Engineer: The chemical problem at this site is that oily and charged surfaces sit side by side. On the Rap1a immunity protein domain-containing protein from Rhodocyclaceae, Phe86 and Phe110 lie among the positive charges of Arg89, Lys94, Lys96 and Arg105, with acidic Glu93 close by. A binder must cover the oily patches and still satisfy the charges. Numbering runs sequentially along each chain.

Target: MHASRSLLPVTFCLVAGLATPGAHGAPTFKVLGFDDMSCQAWIASRDDSEQRTLYLAWMRGVLTGHNYARPAQQVSAISSGTLENFVNRYCSEKPKGDFGEAVLRLADQFSGRNAPITK

Starting antibody Fv, heavy and light chains: VH: EVKLVESGPELKKPGETVKISCKASGFDFTEGSMNWVKQAPGKGLKWMGWINTDTGEPTYADDFKGRFAFSLETSASTAYLQINNLKNEDTATYFCARPLDFGFGLEYWGQGTTLTVSS VL: DIVMTQAPATLSVTPGDRVSLSCRASQSIDIELYWYQQKSHESPRLLLKYASMLQSGIPSRFSGSGSGSDFTLTINSVEPEDVGMYYCQNFWKPGYTFGGGTKLEIK

Co-folded model of the target and the binder:
């Protein structure tokens, strides 16, 4: 009966009162992409049509994966021009960002969710 | 609530300088861009350019390279439009505007600042 | 750069009419077309994104169609409060471009 002390419950109650709101605990996931996913790499690929084509193909793969995982919230076919325009805008506003994040934001916008997929 | 509040009306003479402010509230000022749009009396909307609210780097439309300067006061969540060497053709209403998140539609507009330049 | 041409310049209608406003781009802009309403002495208001995505709070009598270079804003049954200017806009190859506008007025 005398086993463990009550070292757990009381401490947790006091800390919970100051927690930041909006923390969803969304699962993290691995991005299976290129070694360099930076906006700088995206911008540099403007003059490298083979690399740009690989980036665009990868982004279409991400959107296809989204549609497979969430068939009720699919992204319709989007031209390469629309993809490029969106990523160019994202990277111009967030030059230290990753273009993989831009594709996730595009999926949010075009699926009608307007919220981060992983959050 | 997202709001853009511009400075009040201006009455100026040719050759003078004006500085119009746009104070933002209800969102993270540093995430995106601030656009400036000119509307001459009885005329349509003309995009003047934008400023990256993180880096402070401005981009000007061709017709607005020269006498026009965009700047920021990040600590006050405020963007500025300065017009030097004012001309009669600068008489217009000037709007600040920005998109929501990463879309390209200008969802948020200031109320407009009316500038009158007359001799 | 891209030129946006709107027609007609002025449209005079009777309340209840179904009306269509045209916007043409000088080259293909895919679906990168946005519609705005500006009432007298007000700021512009975004109506539609991506040619056809109706914004929250906009009455369902507004709709948009088109892709490529030819776009249409339709008002299913015009109401007196719809009087004002209507602008199309694109964002293509890093800039915003507005059309010249269509004035909608009631007879």
């Amino acid at each position: 009966m005398h086993a463990s002390r009550s070292l757990l419950p009381v401490t947790f109650c006091l800390v919970a009162g100051l927690a930041t709101p909006g923390a969803h605990g969304a699962p993290t996931f691995k991005v299976l992409g290129f070694d360099d996913m930076s906006c700088q790499a995206w911008i540099a690929s403007r003059d490298d049509s083979e690399q740009r084509t690989l980036y665009l193909a990868w982004m279409r793969g991400v959107l296809t994966g989204h549609n497979y995982a969430r068939p009720a919230q699919q992204v319709s076919a989007i031209s390469s021009g629309t993809l490029e325009n969106f990523v160019n805008r994202y990277c111009s506003e967030k030059p230290k960002g990753d273009f993989g994040e831009a594709v996730l934001r595009l999926a949010d916008q075009f699926s009608g969710r307007n919220a981060p997929i992983t959050k | 609530e997202v709001k853009l509040v511009e400075s009040g009306p201006e009455l100026k003479k040719p050759g003078e300088t004006v500085k119009i402010s746009c104070k933002a509230s209800g969102f993270d000022f540093t995430e995106g861009s601030m656009n400036w749009v000119k509307q001459a009396p009885g005329k349509g909307l003309k995009w003047m350019g934008w400023i990256n609210t993180d880096t402070g780097e401005p981009t000007y439309a061709d017709d607005f390279k020269g006498r026009f300067a965009f700047s920021l006061e990040t600590s006050a969540s405020t963007a500025y439009l300065q017009i030097n060497n004012l001309k009669n053709e600068d008489t217009a209403t000037y709007f600040c505007a920005r998109p929501l998140d990463f879309g390209f539609g200008l969802e948020y507009w200031g109320q407009g600042t009316t500038l009158t330049v007359s001799s | 750069d891209i030129v946006m041409t709107q027609a007609p310049a002025t449209l005079s209608v009777t309340p209840g009419d179904r009306v269509s406003l045209s916007c043409r781009a000088s080259q293909s802009i895919d679906i990168e077309l946005y519609w705005y309403q500006q009432k007298s002495h007000e700021s512009p208001r975004l109506l539609l994104k991506y040619a056809s995505m109706l914004q929250s709070g906009i009455p369902s009598r507004f709709s948009g169609s088109g892709s490529g270079s030819d776009f249409t804003l339709t008002i299913n049954s015009v109401e007196p409060e719809d009087v004002g200017m209507y602008y199309c806009q694109n964002f293509w190859k890093p800039g915003y471009t507005f059309g010249g506008g269509t004035k909608l007025e009631i007879k």

Analyst: This design is the first template. Its heavy Glu31 forms a salt bridge with target Lys94, while light Tyr50 and Met53 cover target Phe110. Everything here is computed, not measured: the complexes are models, and the effects on binding are estimated by scoring them.

Engineer: One variant has glycine in place of heavy Asp101 and methionine in place of heavy Phe102, both in CDR-H3, plus glutamate in place of light Tyr50 in CDR-L2. How does it fare?

Analyst: It is expected to be a weaker binder, so the template stays. There, Phe102 rests against target Tyr90, Lys94 and Arg105, Tyr50 covers Phe110, and Asp101 only grazes Arg105. The variant's modelled pose is too uncertain to show what replaces these contacts. A charged glutamate facing oily Phe110 may hurt, but the three substitutions can't be separated.

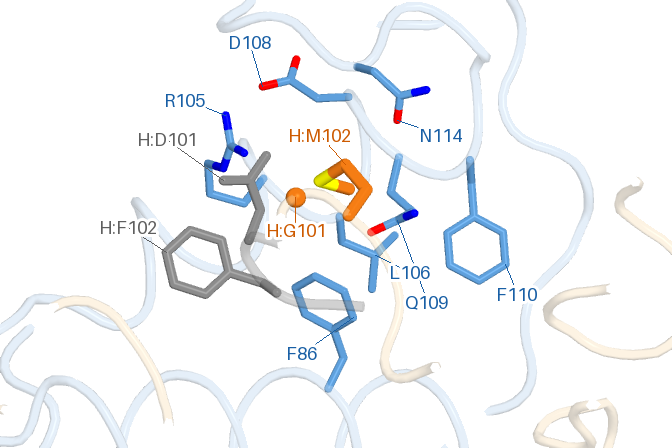
Methionine in place of heavy Phe102 and glycine in place of heavy Asp101, laid onto the earlier design's pose (old side chains gray, new orange, target blue), with target Phe86, Arg105 and Gln109 among those drawn. Dashes in these pictures mark polar contacts in a single prediction; only those that persist from model to model count as bonds in the text.

Engineer: What about lysine in place of heavy Asp101, aspartate in place of light Ile31 in CDR-L1, and leucine in place of light Phe91 in CDR-L3?

Analyst: This variant comes out behind in the prediction, and the template is unchanged. Ile31 covers target Phe110; Phe91 lies against Arg89, and its backbone hydrogen-bonds to Asn85. Again the new pose is too unsure to read. Lysine near target Arg105 would put like charges together, a possible factor among three.

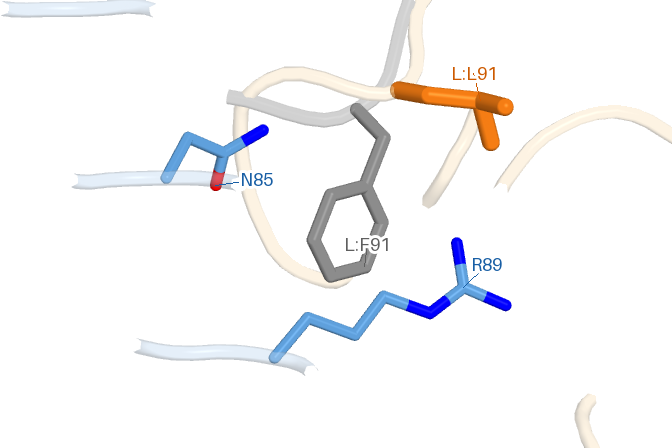
Leucine in place of light Phe91, with target Asn85 and Arg89.

Engineer: And a single substitution, proline in place of heavy Phe102?

Analyst: Predicted affinity increases by a large margin, and this variant becomes the template. Proline keeps the contact with target Tyr90 and Lys94, trading Arg105 for Glu93. Nearby, heavy Asp54 gains a salt bridge with Lys96 and the Gly103 backbone a hydrogen bond to Glu93, though Glu31 loses its salt bridge with Lys94 and Ser33 its hydrogen bond to Glu93. Proline's rigidity may hold the loop in a favorable shape. With nothing else changed, the predicted gain belongs to this substitution.

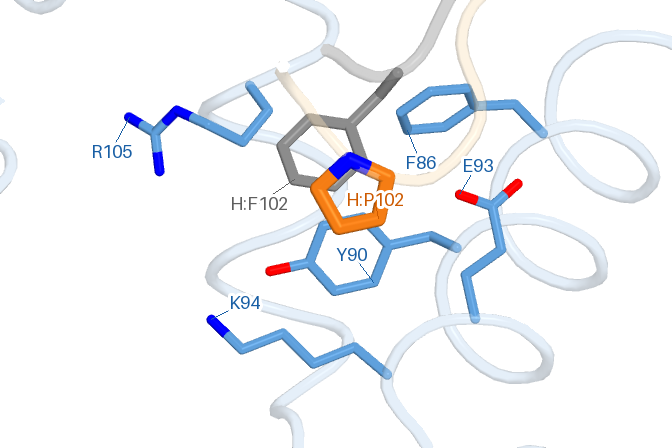
Proline in place of heavy Phe102, with target Tyr90, Glu93, Lys94 and Arg105 among those drawn.

Engineer: Consider threonine in place of heavy Ser33 in CDR-H1, with leucine in place of light Tyr50.

Analyst: That pair is predicted to weaken binding severely; the template stays. Threonine still lies against target Glu93. Tyr50 touches Thr82 and Phe110 and hydrogen-bonds to Arg89, whereas leucine makes only faint contact with Leu106 and Phe110. Leucine's smaller size may explain the lost coverage. A new salt bridge from heavy Asp101 to Arg105 doesn't rescue the prediction.

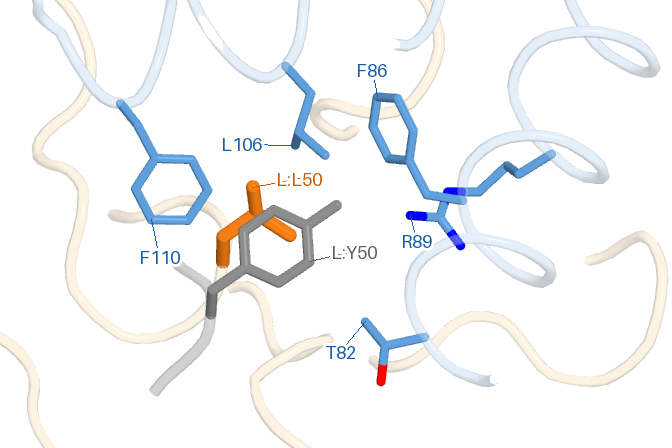
Leucine in place of light Tyr50, with target Thr82, Arg89 and Phe110 among those drawn.

Engineer: How about proline in place of heavy Gly103 and isoleucine in place of heavy Glu107, both in CDR-H3?

Analyst: The pair is expected to be a weaker binder, and the template holds. The Gly103 backbone hydrogen-bonds to target Arg89 and Glu93; proline makes no lasting contact. Glu107's slight touch on Gln109 also disappears. Proline's backbone is poorer at hydrogen bonding than glycine's, which may contribute.

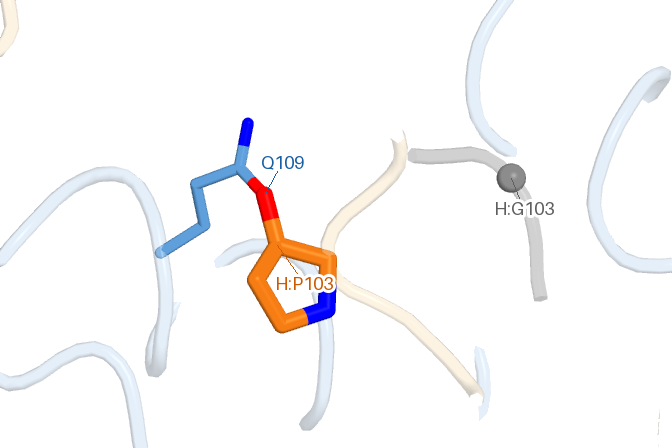
Proline in place of heavy Gly103, the old binder laid onto the new pose, with target Gln109.

Engineer: Now valine in place of heavy Asn52 in CDR-H2, tyrosine in place of heavy Phe104 in CDR-H3, and aspartate in place of light Glu32 in CDR-L1.

Analyst: Predicted affinity decreases, so the template is kept. Asn52's hydrogen bonds to the backbone of target Ser92 and Glu93 give way to valine's contact with Pro95. Tyr104 stays against Gln109 but leaves Phe86, Arg105 and Leu106. Asp32 keeps the hydrogen bond to Asn85 but not Glu32's salt bridge with Arg89. Losing that charge pairing may matter, though the blame is shared.

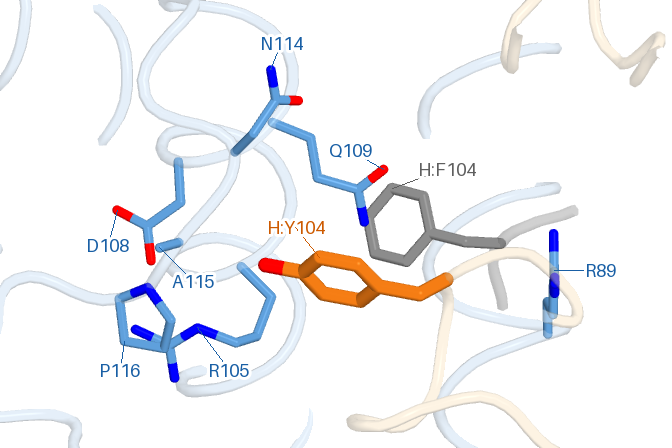
Tyrosine in place of heavy Phe104, with target Arg89, Arg105 and Gln109 among those drawn.

Engineer: Asparagine in place of heavy Gly32 in CDR-H1, together with histidine in place of light Tyr50?

Analyst: By a wide margin, this variant comes out behind in the prediction. The template remains. Position 32 makes only slight contact with target Glu93 either way. Histidine still covers Phe110 but loses Tyr50's contact with Thr82 and hydrogen bond to Arg89. Being smaller than tyrosine, it may simply cover less.

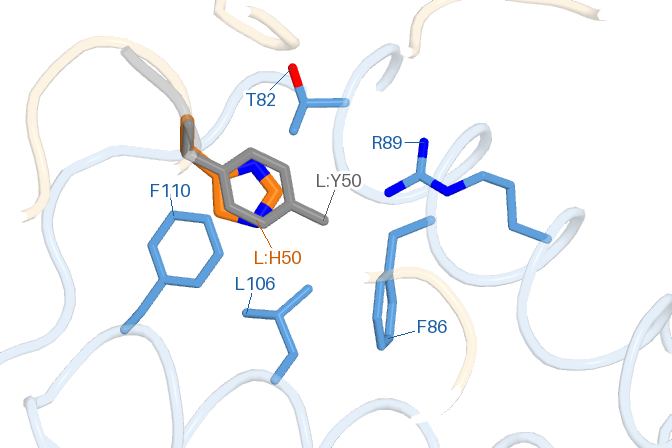
Histidine in place of light Tyr50, with target Thr82, Arg89 and Phe110 among those drawn.

Engineer: What of glutamate in place of heavy Gly103, tyrosine in place of heavy Phe104, and asparagine in place of light Asp30 in CDR-L1?

Analyst: It is expected to be a far weaker binder, leaving the template as it is. The template has Gly103's backbone bonded to target Arg89 and Glu93, Phe104 against Phe86 and Arg105, and Asp30 hydrogen-bonded to Ser79 and Thr82. The variant's contacts can't be read reliably. Glutamate near Glu93 would risk repulsion, one candidate cause among three.

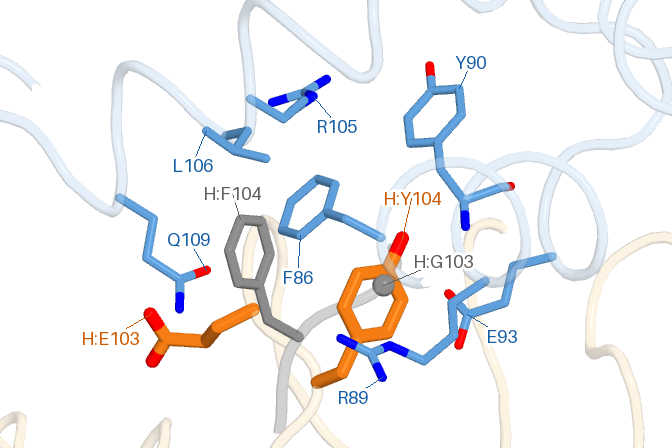
Tyrosine in place of heavy Phe104 and glutamate in place of heavy Gly103, with target Phe86, Arg89, Glu93 and Arg105 among those drawn.

Engineer: Then glutamate in place of light Asp30, aspartate in place of light Glu32, and leucine in place of light Phe91.

Analyst: This combination is predicted to strengthen binding and becomes the template. Glu30 keeps the hydrogen bonds to target Ser79 and Thr82, adding contact with Gly81 and a bond to Thr82's backbone. Asp32 retains both the hydrogen bond to Asn85 and the salt bridge with Arg89. Leu91 stays against Arg89, its backbone now bonded to Asn85 as well. Glutamate's longer side chain may help it reach more. Asp32 and Leu91 each appear in weaker variants above, so their effect seems to depend on company.

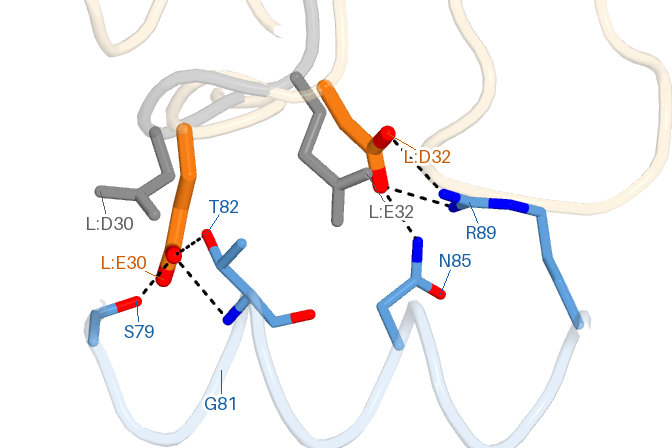
Glutamate in place of light Asp30 and aspartate in place of light Glu32, with target Ser79, Thr82, Asn85 and Arg89 among those drawn.

Engineer: Suppose phenylalanine stands in place of both light Asp32 and light Tyr50.

Analyst: Predicted affinity decreases sharply, and the template stays. Phe32 lies against target Thr82, Asn85 and Phe86 but gives up the hydrogen bond to Asn85 and the salt bridge with Arg89. Phe50 covers Phe86 and Phe110 without Tyr50's hydrogen bond to Arg89. More oily contact doesn't compensate here, perhaps because Arg89 loses its charge partner.

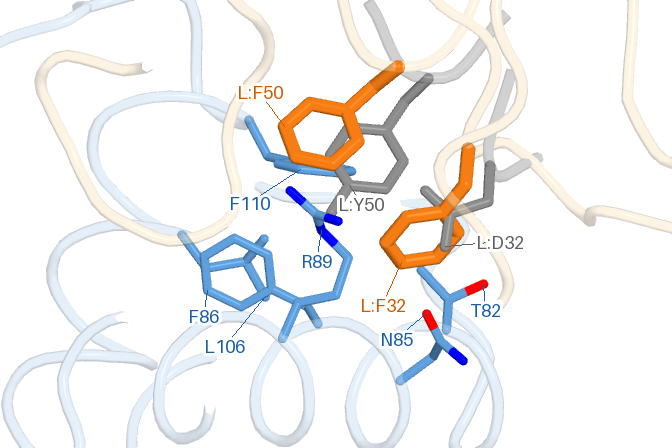
Phenylalanine in place of light Tyr50 and of light Asp32, with target Asn85, Phe86, Arg89 and Phe110 among those drawn.

Engineer: Valine in place of heavy Asn52, with methionine in place of light Tyr50?

Analyst: The pair comes out ahead in the prediction and is carried forward as the template. Val52 touches target Glu93 and Pro95 in place of Asn52's hydrogen bonds to the backbone of Ser92 and Glu93. Met50 covers Phe86, Leu106 and Phe110, losing Thr82 and the bond to Arg89. Flexible, nonpolar methionine plausibly suits this oily patch. The contacts don't fully explain why leucine and phenylalanine fare worse there, and each came with a different partner.

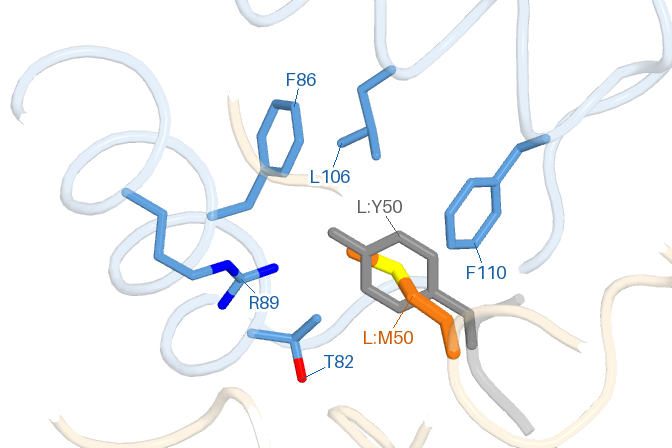
Methionine in place of light Tyr50, with target Phe86, Arg89, Leu106 and Phe110 among those drawn.

Engineer: What happens with alanine in place of heavy Pro102 and lysine in place of heavy Gly103?

Analyst: The two are predicted to weaken binding greatly; the template is retained. Alanine leaves target Tyr90, Glu93 and Lys94 and touches Gln109 instead. Lys103 gains a salt bridge with Glu93, yet its backbone bonds only to Arg89. Alanine's smaller, less rigid shape may cost the loop its anchor, but the substitutions aren't separated.

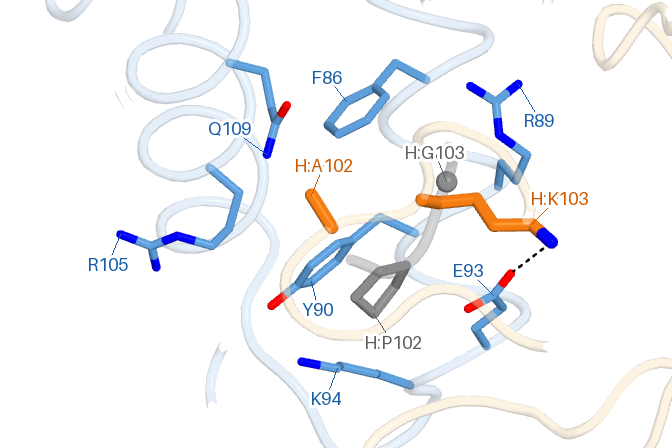
Lysine in place of heavy Gly103 and alanine in place of heavy Pro102, with target Arg89, Tyr90, Glu93 and Lys94 among those drawn.

Engineer: Tryptophan in place of heavy Ser33, phenylalanine in place of heavy Gly103, and lysine in place of light Leu91?

Analyst: A far weaker binder is expected, and the template doesn't change. Ser33 hydrogen-bonds to target Glu93, Gly103's backbone bonds to Arg89 and Glu93, and Leu91 lies against Arg89. No dependable picture of the replacements emerges. Lysine beside Arg89 would bring like charges together, which may be part of the loss.

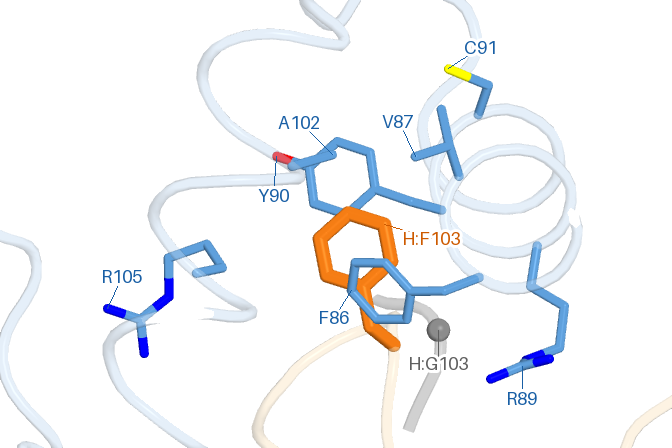
Phenylalanine in place of heavy Gly103, laid onto the earlier design's pose, with target Phe86, Arg89, Tyr90 and Arg105 among those drawn.

Engineer: Take serine in place of heavy Gly32, leucine in place of heavy Pro102, and glutamine in place of light Ile31.

Analyst: This one falls far behind in the prediction, so the template stands. Leu102 keeps proline's neighbors, target Tyr90, Glu93 and Lys94, so contacts there don't explain the drop. Ser32 loses a contact that was already slight. Ile31 covers Thr82 and Phe110; glutamine only skims Ser79 and Thr82. Its polarity may suit oily Phe110 poorly.

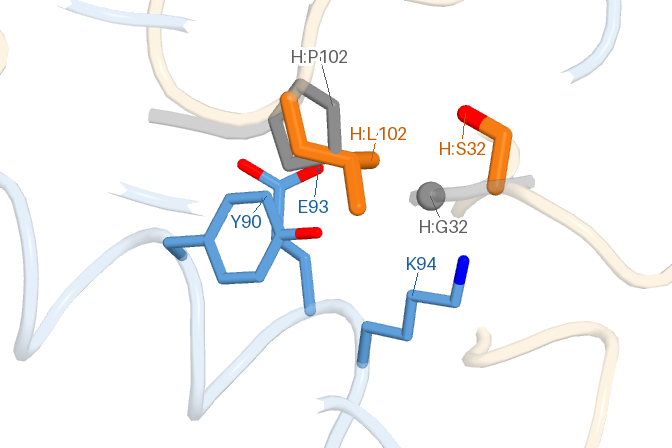
Leucine in place of heavy Pro102 and serine in place of heavy Gly32, with target Tyr90, Glu93 and Lys94.

Engineer: And glutamate in place of heavy Asp54 in CDR-H2, phenylalanine in place of heavy Asp101, and tyrosine in place of heavy Phe104?

Analyst: Predicted affinity increases, making this variant the template. Glu54 moves its salt bridge from target Lys96 to Lys94 and bonds to Lys96's backbone. Phe101 swaps a salt bridge with Arg105 and a hydrogen bond to Gln109 for contact with Arg105 and Pro116. Tyr104 touches Phe86, Arg105 and Gln109 and bonds to Arg105's backbone. Tyrosine, both aromatic and polar, may suit this mixed spot, but it also appears in two weaker variants, so credit stays with the group.

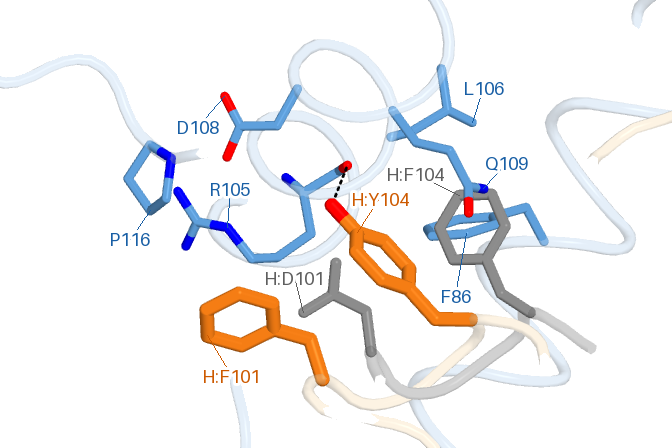
Tyrosine in place of heavy Phe104 and phenylalanine in place of heavy Asp101, with target Phe86, Arg105, Gln109 and Pro116 among those drawn.

Engineer: Histidine in place of light Asp32, plus alanine in place of light Leu91?

Analyst: The pair is expected to be a much weaker binder, and the template remains. His32 keeps the hydrogen bond to target Asn85 but loses the salt bridge with Arg89. Ala91 keeps only its backbone bond to Asn85, leaving Arg89. Removing the acid opposite Arg89 is a likely contributor.

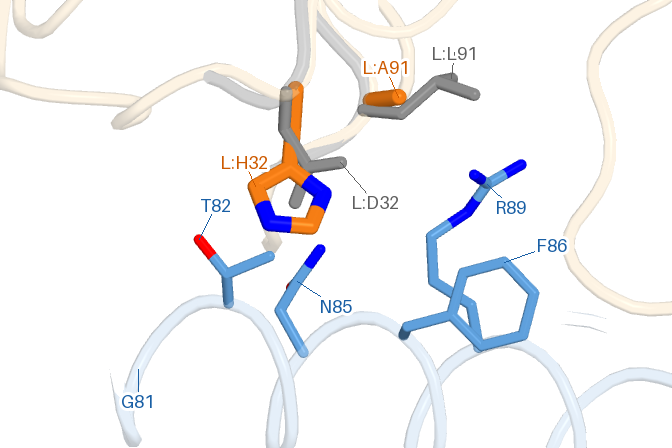
Histidine in place of light Asp32 and alanine in place of light Leu91, with target Thr82, Asn85 and Arg89 among those drawn.

Engineer: How does isoleucine in place of light Leu54, in CDR-L2, compare?

Analyst: Predicted affinity is essentially unchanged, and the template stays. Leu54's backbone hydrogen bond to target Asn114 fades to a slight touch. The two side chains are similar in size and oiliness, which may be why little changes.

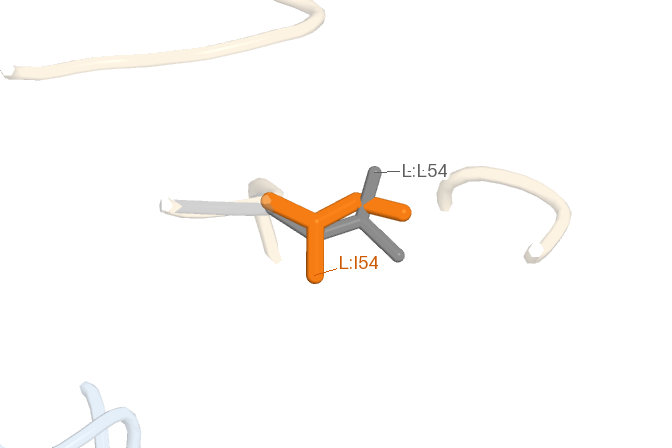
Isoleucine in place of light Leu54, with no target residue close enough to be drawn.

Engineer: Which design is the overall best?

Analyst: It is the template carrying heavy Glu54, Phe101 and Tyr104, with all the earlier gains. It is predicted to bind far more strongly than the starting design.

Best design, heavy and light chains: VH: EVKLVESGPELKKPGETVKISCKASGFDFTEGSMNWVKQAPGKGLKWMGWIVTETGEPTYADDFKGRFAFSLETSASTAYLQINNLKNEDTATYFCARPLFPGYGLEYWGQGTTLTVSS VL: DIVMTQAPATLSVTPGDRVSLSCRASQSIEIDLYWYQQKSHESPRLLLKMASMLQSGIPSRFSGSGSGSDFTLTINSVEPEDVGMYYCQNLWKPGYTFGGGTKLEIK

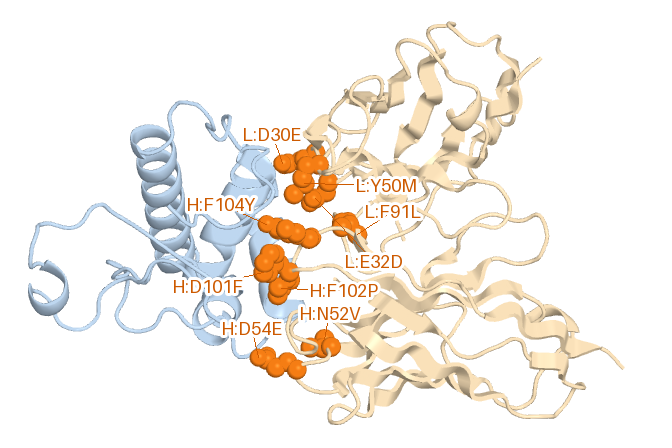
The whole final complex, target pale blue and binder pale orange, with side chains that differ from the start as orange spheres.

Engineer: So what does this target want from a binder?

Analyst: The predictions favor proline at heavy 102, against target Tyr90 and Lys94. That is the clearest lesson, because the swap from phenylalanine was tested alone; methionine, alanine and leucine appear only in weaker combinations. They also favor keeping glycine at heavy 103, since proline, glutamate, lysine and phenylalanine all sit in losing groups.

Acids suit the positive charges: light Asp32 opposite Arg89, and heavy Glu31 and Glu54 near Lys94. Light Glu30 serves the polar edge at Ser79 and Thr82. Around Phe110, nonpolar light Ile31, Met50 and Met53 fit best, though oiliness alone isn't enough at light 50, where leucine and phenylalanine fall behind. Leucine at light 91 suits Arg89 better than lysine or alanine appears to.

Heavy Val52, Phe101 and Tyr104 belong to the best design, but valine and tyrosine also occur in weaker variants, so their value is less certain. What to avoid is lysine near Arg89 or Arg105, acidic or polar side chains against Phe110, and the loss of the acid facing Arg89. Most of these substitutions came in groups, so they are leanings, not rules.